Substitutions in a minibinder against Oleiphilus 6-phosphogluconolactonase

The target is 6-phosphogluconolactonase from an unclassified Oleiphilus.

Target sequence: MNASSDGSIISIYESADELAEVVAKQWLALSQSGADIHIALSGGTTPKHIFGYIAHSDYANSILWRNLHFWWGDERCVSANDEQSNYGEAMRLLFSHVLIPASNIHPIHGELAQEKALIEFKDEMLACLPSVSDGVNAFPIFDWVMLGIGEDGHTASLFPGQTDYDCAQSAVQATQPSSKQERISLSASVISCAKRVTFIALGKSKASVVREIVDQAEVSKSYPAANIFSRIIASSGCVEWYLDAESAAKLSEH

Starting binder: MRRRRNGISDAEQRRLEAELEDALYRMRQVQRRMEEEGPSDELEREWDRLFGRFVEADIKLRI

Here is the predicted structure of the unmutated complex.
């Protein structure tokens, strides 16, 4: 089911399994397009579910993994074997179950010092992704950036009060405000330039933040996800929402 | 095709690339065994060891 609000596409799914199958079908279709496709992933409960679903489905063998390249929108500055590693989780749940070339997996190496990890990640994007230049800075272009949203309006590791939306860098250092955990994030600029951005938000706890962003409410002006959403809408870019009935519950029309 | 950004030799690059593919292949075999036999502490530790090798080789190719 698709609903449009403010120029975005809103899709409401009955379950996490239905959402996961939609993602699997689209990865399959993209893998068959004849081009290398670059997808940035996120961490959290919903990506974990999608990974497990795909790994234990017929899609695991149908997707042409050699044509898909996987990146991350953010990463915790921890060892890849740490349970908090987005990279480690995707390796455990998906990439060590399928025939993906090692060279198609592009992690942020969280065990490196934060500054070193940032530099390495920016260099990898520059080397592997097409980019556009403003004459001074190069902006890597992802085919698809898949993001979660926090109840506080953060996305990736772009947090309210610490995000410089005009930063010309492709990636930035970040610190999770409450835990002080160091992170690396794609910048708002690079996310906003992607060919396709999807916000995925499931569950009742997301209903308020989803409504506030979609409606561009005044309170959302402090939300990094709202800034990115508004920029993409203003530029007639492609931004969409994958929701469930609970997270969509405060949207009055779809 | 990825461009090499460090000063390692062509031979060392090929060795590391082969190590990445071998480690990933072996991780897939461990996953298959967990599906067939159920997870165990032994299989989990072996997966962790192989992933550690994979990560180390990947860092050497990048930095």
């Amino acid at each position: 089911m698709n609903a449009s609000s403010d120029g975005s596409i809103i899709s409401i799914y009955e379950s996490a399994d239905e959402l996961a199958e939609v993602v699997a079908k689209q990865w399959l279709a993209l893998s068959q397009s004849g081009a290398d496709i670059h997808i940035a992933l996120s961490g959290g409960t919903t990506p974990k579910h999608i990974f497990g679903y795909i790994a234990h489905s017929d899609y695991a063998n149908s997707i042409l993994w050699r044509n898909l390249h996987f990146w991350w929108g953010d990463e915790r500055c921890v060892s890849a074997n740490d349970e908090q590693s987005n990279y480690g989780e995707a390796m455990r749940l998906l990439f060590s179950h399928v025939l993906i070339p090692a060279s198609n997996i592009h992690p942020i190496h969280g065990e490196l010092a934060q500054e070193k990890a940032l530099i390495e990640f920016k260099d990898e994007m520059l080397a592997c992704l097409p980019s556009v230049s403003d004459g001074v800075n190069a902006f890597p272009i992802f085919d698809w950036v898949m993001l979660g949203i926090g109840e506080d309006g953060h996305t990736a590791s772009l947090f309210p009060g610490q995000t410089d939306y005009d930063c010309a860098q492709s990636a930035v250092q970040a610190t999770q405000p409450s835990s002080k955990q160091e992170r690396i994030s794609l910048s708002a600029s690079v996310i906003s330039c992607a060919k396709r951005v999807t916000f995925i938000a499931l569950g009742k706890s997301k209903a308020s933040v989803v409504r506030e962003i979609v409606d561009q409410a005044e309170v959302s002006k402090s939300y990094p996800a709202a800034n990115i959403f508004s920029r993409i809408i203003a530029s007639s870019g492609c931004v969409e929402w994958y929701l469930d009935a609970e997270s969509a519950a405060k949207l009055s029309e779809h | 095709m990825r461009r090499r950004r460090n000063g390692i030799s062509d031979a060392e690059q090929r060795r590391l690339e082969a190590e990445l593919e071998d480690a990933l292949y072996r991780m897939r075999q461990v996953q298959r065994r967990m599906e067939e036999e159920g997870p165990s502490d032994e299989l989990e530790r072996e997966w962790d060891r192989l992933f550690g090798r994979f990560v180390e080789a990947d860092i050497k190719l990048r930095i």

All structures and binding outcomes here are computed predictions, not measurements.

Step 1 makes two substitutions in the starting binder, R to T at position 28 and D to M at position 58. R28, on the first helix, lies against target S96 and L99 and hydrogen bonds to the V98 backbone. D58, on the second, hydrogen bonds to target H109. The variant is predicted to bind far less tightly, and no reliable complex emerges. Threonine probably lacks arginine's reach and methionine cannot replace the carboxylate, but either change could be responsible.

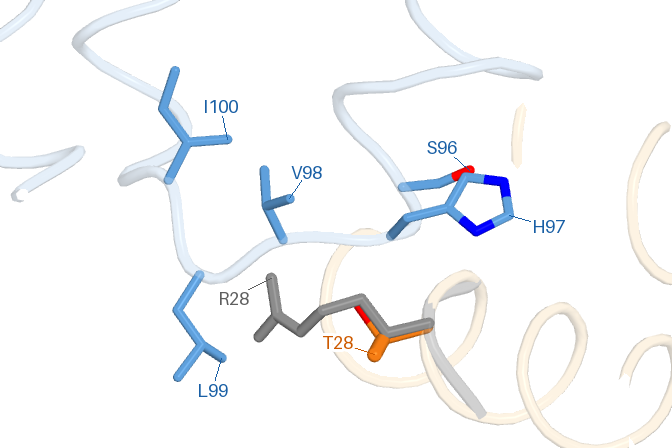
R to T at position 28, overlaid on the earlier pose near target residues S96 to I100, with the old side chain gray, the new one orange and the target's residues blue. Here and below, any dashes link polar atoms that lie close in one sampled model; only those that persist from model to model count as bonds in the text.

Step 2 tries D to V at position 58 alone, again removing the partner of target H109. Predicted binding is sharply reduced. The binder settles in a different orientation, with V58 against target Q26. Valine's side chain cannot hydrogen bond, so the link to H109 likely helps hold the original arrangement. The starting design remains the baseline.

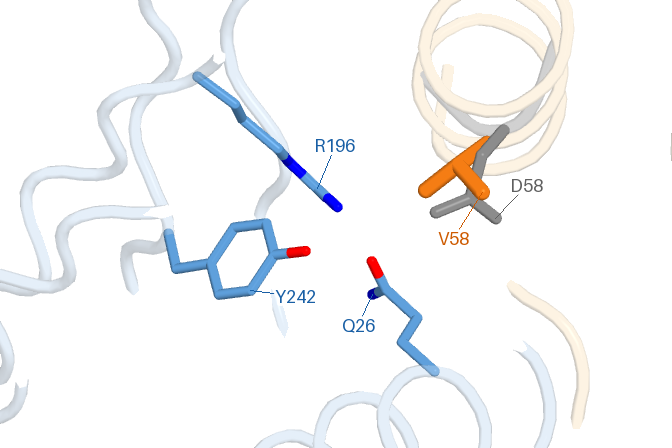
D to V at position 58, with the old binder overlaid on the new pose near target Q26, R196 and Y242.

Step 3 is F to H at position 54, a second-helix residue that rests on target M91 and A102. For this variant, the modelled interface binds better. H54 hydrogen bonds to target Y87. Binder L24 and M27 now reach M91 and binder E21 reaches P101, although L24 loses I100 and binder W47 loses its hydrogen bond to S96. A smaller, polar ring plausibly suits the tyrosine hydroxyl while letting the first helix cover the methionine. This becomes the baseline.

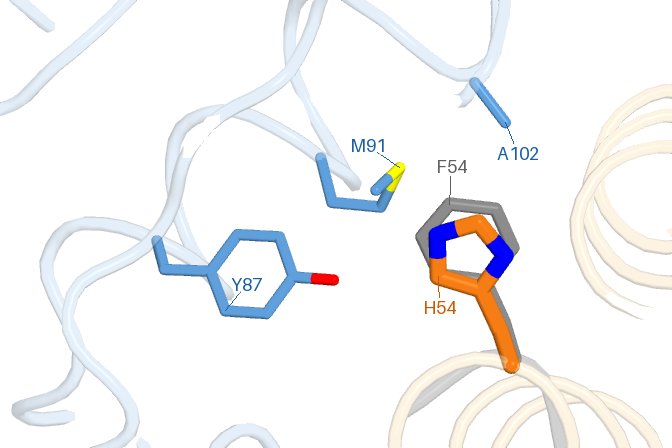
F to H at position 54, with target Y87, M91 and A102.

Step 4 pairs R to Y at position 14 with R to K at position 62. R14 has no lasting contact with the target. R62, near the end of the second helix, forms salt bridges with target E120 and E124 and a hydrogen bond to the P107 backbone. The variant is expected to lose much of its affinity, and its placement is uncertain. Lysine keeps the charge with fewer hydrogen-bonding options, while tyrosine might disturb the binder itself. This step cannot separate the two, and neither is kept.

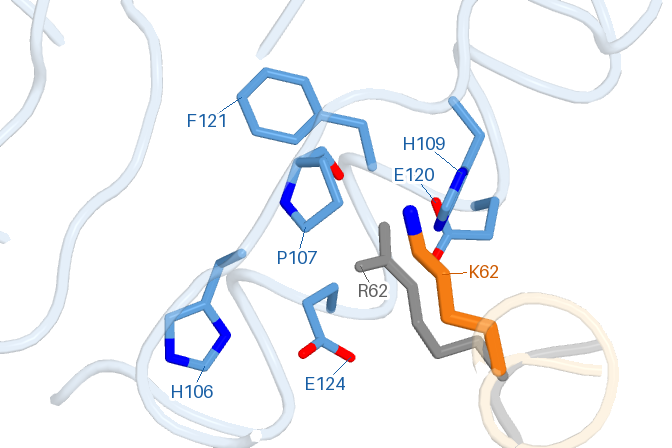
R to K at position 62, overlaid on the earlier pose near target P107, H109, E120 and E124.

Step 5 combines R to N at position 5 with Q to L at position 31. R5, in the N-terminal loop, pairs with target E120 and E124, and Q31, on the first helix, leans on target S96 and H97. In silico, this looks like a wash. N5 makes no persistent contact, L31 touches the same residues as glutamine, and binder E35 loses hydrogen bonds to target H56 and H97. Unless the changes offset each other, the loop's salt bridges seem dispensable, perhaps because they are flexible and exposed. The baseline stays.

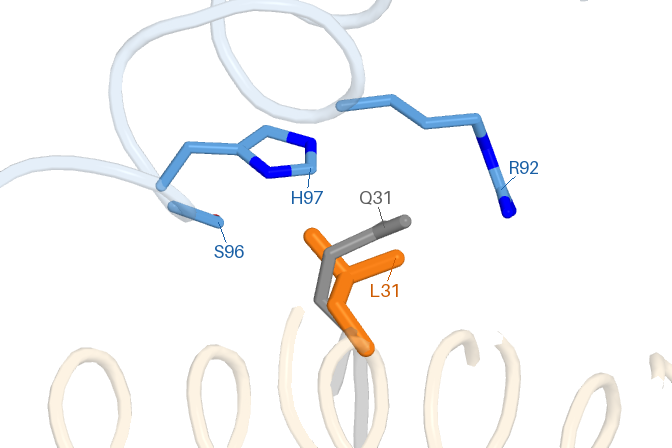
Q to L at position 31, with target R92, S96 and H97.

Step 6 is L to A at position 24, in the middle of the first helix, where leucine sits against target M91 and A102. The variant is predicted to bind much less tightly than the baseline and has no dependable docking position. A lone methyl group probably leaves this hydrophobic patch unfilled, so L24 stays.

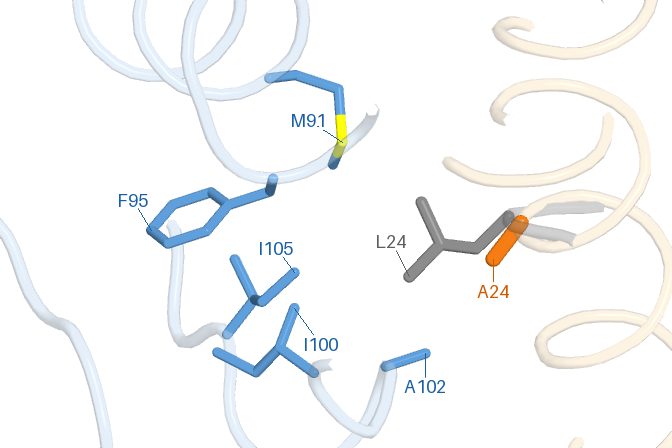
L to A at position 24, overlaid on the earlier pose near target M91, F95, I100, A102 and I105.

Step 7 is Q to Y at position 31, the glutamine beside target S96 and H97. Computed binding is essentially unchanged. Y31 touches only H97, binder L24 loses M91, and binder E35 again gives up its bonds to both histidines. The site seems open enough to accept a large ring without benefiting from it, and the substitution is not kept.

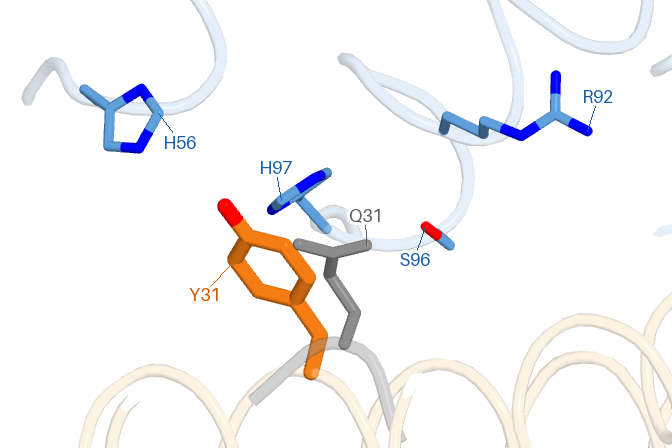
Q to Y at position 31, with target H56, R92, S96 and H97.

Step 8 makes D to N at position 48 and R to M at position 62. D48, on the second helix, touches target N81 and forms a salt bridge with R92, while R62 pairs with target E120 and E124. The modelled interface binds far worse, with no trustworthy structure for the complex. Both substitutions remove a charge that complements the target, a likely cause, though their shares are unknown. Both are dropped.

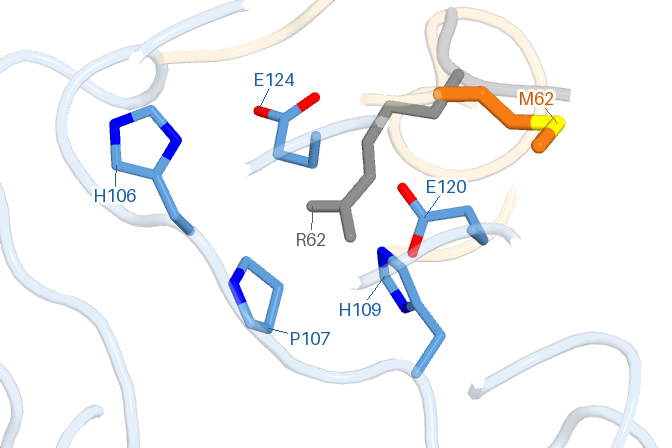
R to M at position 62, overlaid on the earlier pose near target P107, H109, E120 and E124.

Step 9 is F to G at position 51. This second-helix ring covers target A80, Y87, G88 and M91. The variant is expected to lose a great deal of affinity, and it cannot be placed with any certainty. The small A80 and G88 leave room for a ring to lie close, and glycine probably both empties that space and loosens the helix. F51 stays.

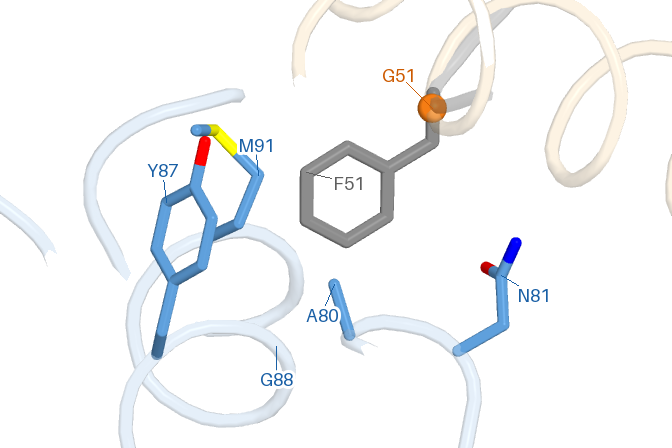
F to G at position 51, overlaid on the earlier pose near target A80, Y87, G88 and M91.

Step 10 is L to I at position 24, the leucine facing target M91 and A102. Computationally, this looks like a major downgrade. I24 still touches both, and the only losses are binder R5 against target D123 and binder E21 against P101, which hardly explain so large a drop. Isoleucine branches right beside the backbone and may fit the helix or the patch less well. It is not kept.

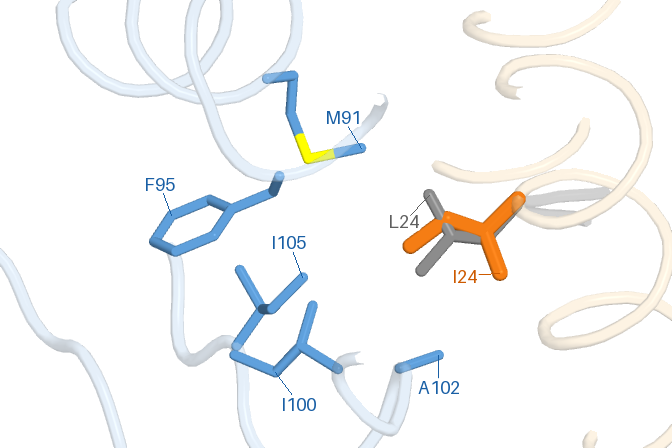
L to I at position 24, with target M91, F95, I100, A102 and I105.

Step 11 is W to D at position 47, where the second helix lays an indole across target M91, R92 and S96. The variant is predicted to bind far less tightly, and no convincing binding mode appears. Even with R92 nearby, a short carboxylate presumably cannot replace that broad, mostly nonpolar surface. W47 stays.

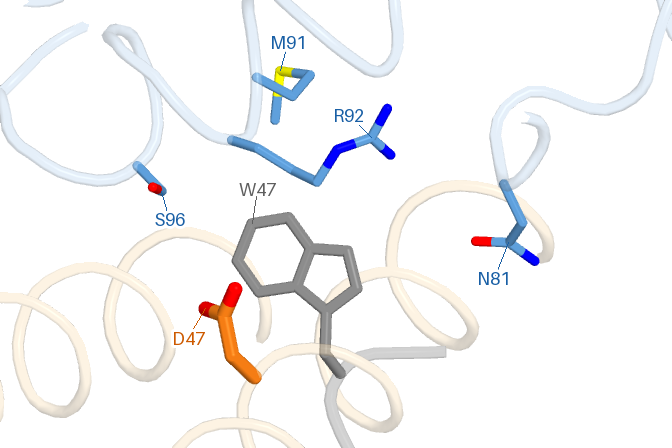
W to D at position 47, with target N81, M91, R92 and S96.

Step 12 combines R to L at position 28 with R to H at position 62. In the baseline, R28 lies along target S96 and L99 and hydrogen bonds to the backbones of V98 and I100, while R62 engages target E120, E124 and P107. Predicted binding falls steeply, leaving the binder's position unresolved. Leucine cannot donate those hydrogen bonds, and histidine is shorter than arginine and mostly neutral. Either could account for the loss, and the baseline stays.

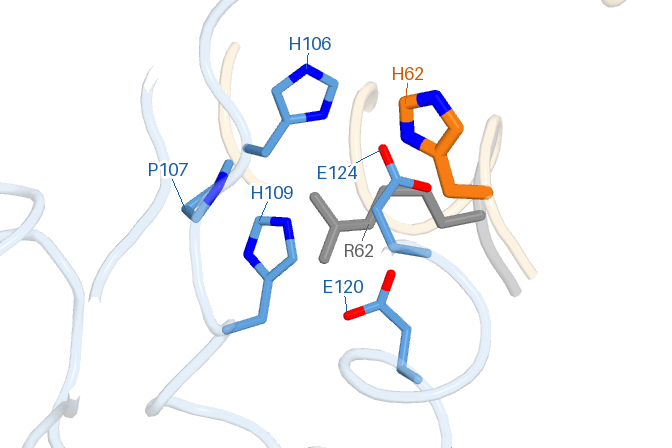
R to H at position 62, overlaid on the earlier pose near target P107, H109, E120 and E124.

Step 13 makes Q to N at position 31 and R to K at position 62. Q31 rests against target S96 and H97 without hydrogen bonding, and R62 bridges to both target glutamates, E120 and E124. For this variant, the computed interface binds better. N31 hydrogen bonds to both the backbone and side chain of S96 and still touches H97. K62 touches both glutamates but keeps only the E124 salt bridge. Binder W47 regains its bond to S96, L24 trades M91 for S96, M27 leaves M91, and E35 loses H56.

The shorter amide may suit the serine better, though neither substitution is tested alone. Lysine is evidently acceptable here, which casts suspicion on the tyrosine in step 4. Both substitutions join H54 in the new baseline.

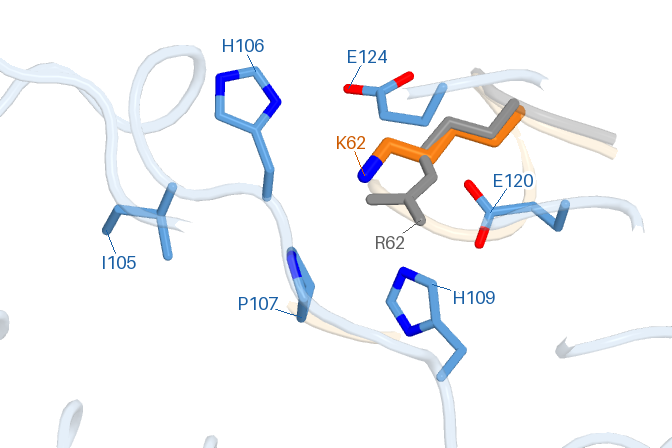
R to K at position 62, with target P107, H109, E120 and E124.

Step 14 pairs E to L at position 46 with I to V at position 63. E46, on the second helix, has no stable target contact, while the C-terminal I63 nestles against target L112, K116 and E120. The variant is expected to lose affinity heavily, and the prediction finds no clear pose. Valine may be too short for that patch, or losing the glutamate may unsettle the binder. Neither is carried forward.

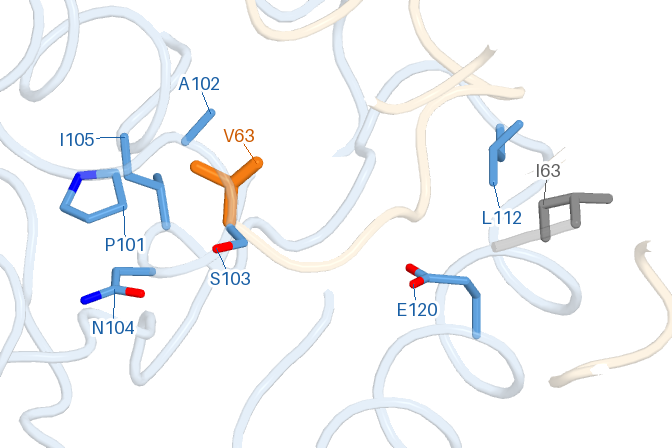
I to V at position 63, overlaid on the earlier pose, with target residues including A102, I105, L112 and E120.

Step 15 is R to Y at position 3, a loop residue that only grazes target A127. In silico, it looks like an even trade. Y3 finds no regular partner, as might be expected of a mobile tail, and the baseline stays.

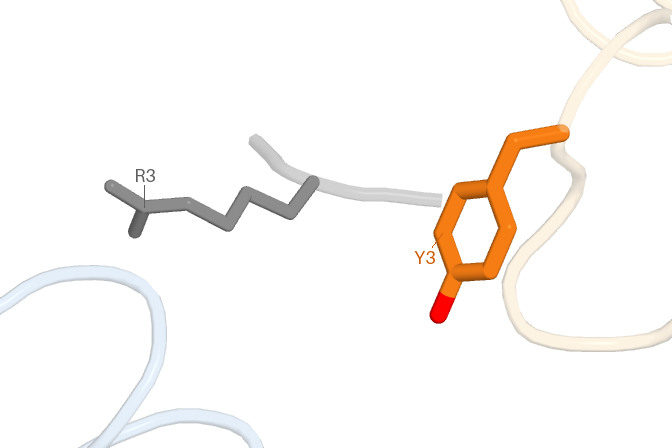
R to Y at position 3, with the old binder overlaid on the new pose and no target residue close enough to draw.

Step 16 repeats R to Y at position 3 and adds R to I at position 32. R3 just brushes target A127, and R32, on the first helix, stays clear of the target. The variant is predicted to bind about as tightly as the baseline. Y3 now lies against target D123 and A127, while I32 makes no lasting contact. Such peripheral contacts apparently add little, and neither substitution is kept.

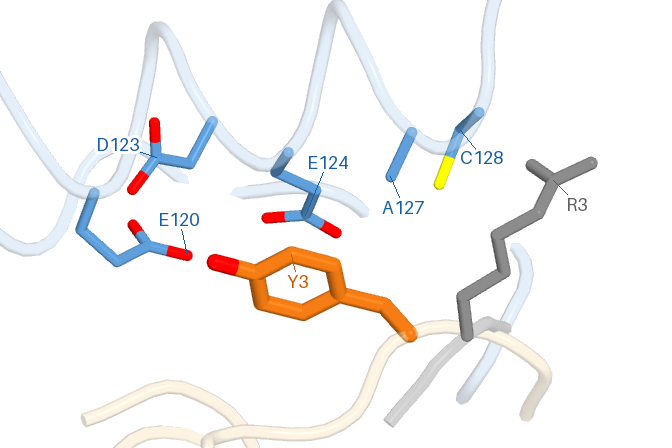
R to Y at position 3, with target E120, D123, E124 and A127.

Step 17 combines R to H at position 4 with E to L at position 46. Neither original residue holds a contact with the target. Modelled binding is greatly reduced. The new residues make no stable contacts either, but binder W47 loses its hydrogen bond to target S96 and binder I59 loses L112. The contacts explain little. Since L46 also appears in step 14, an indirect effect on the second helix is a reasonable but unproven guess. The baseline stays.

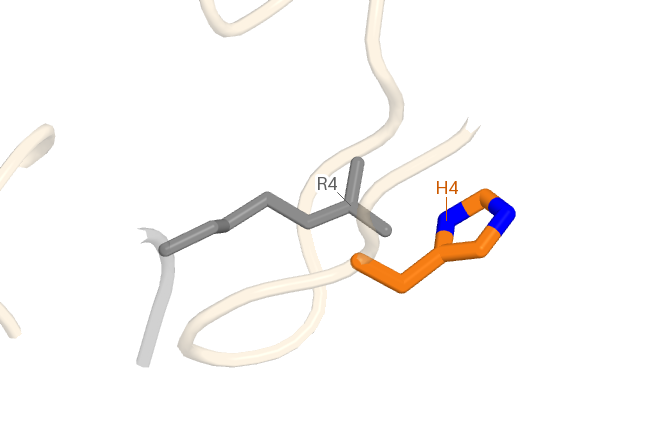
R to H at position 4, with the old binder overlaid on the new pose and no target residue within drawing range.

Step 18 makes R to S at position 2 and L to F at position 24. R2 has no consistent partner in the baseline, and L24 touches target S96 and A102. The predicted interface binds much the same. S2 stays free, while F24 spreads across target M91, F95, S96, I100, A102 and I105. Binder M27 regains M91, but E21 loses P101 and W47 loses its bond to S96. The patch seems to have room for a ring, with the extra packing perhaps offset by those losses. Neither substitution is kept.

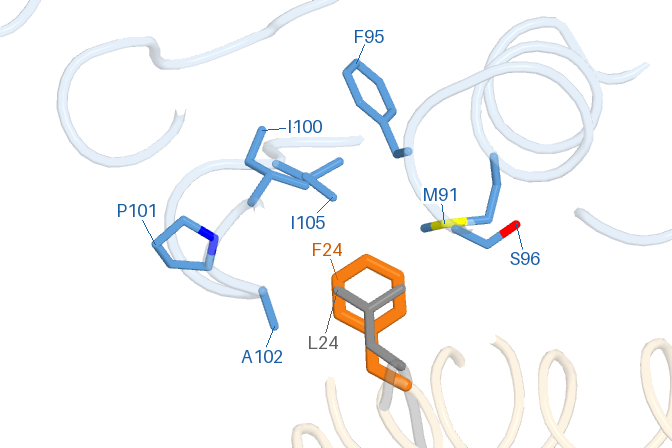
L to F at position 24, with target M91, F95, S96, I100, A102 and I105.

The best design overall comes from step 13, carrying N31, H54 and K62. Its modelled interface is confident, and it is predicted to bind far better than the starting binder.

Final binder: MRRRRNGISDAEQRRLEAELEDALYRMRQVNRRMEEEGPSDELEREWDRLFGRHVEADIKLKI

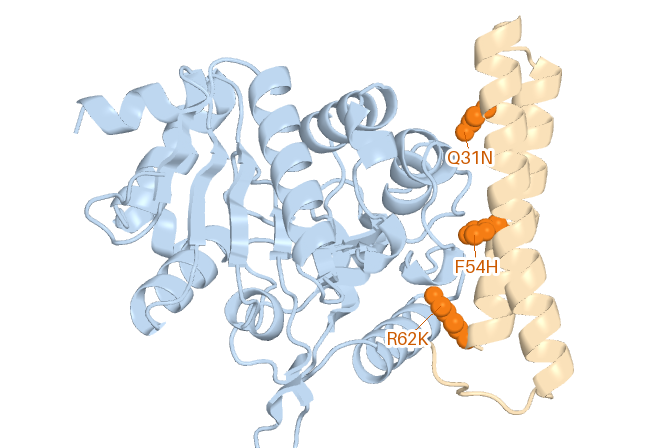
The whole final complex, with the target pale blue, the binder pale orange and the side chains that differ from the start as orange spheres.

For this target, the predictions favor a hydrophobic center built from binder W47 over target M91, R92 and S96, binder F51 over A80, Y87, G88 and M91, and binder L24 near A102. Phenylalanine appears tolerable at position 24, whereas alanine and isoleucine do not. Histidine is favored over phenylalanine at position 54, although its hydrogen bond to Y87 does not persist in the final model.

Around that center, the predictions favor matched polar groups: binder D58 for target H109 and a positive side chain at position 62 for E120 and E124. Asparagine at position 31, bonding to target S96, is favored together with K62. Binder R28 against the V98 and I100 backbones, D48 against R92 and I63 against L112 are worth retaining, though each is changed only in pairs. The N-terminal loop seems to offer little. Avoid stripping the large rings at positions 47 and 51 or making position 58 nonpolar, and be wary of leucine at position 46, even though it makes no steady contact with the target.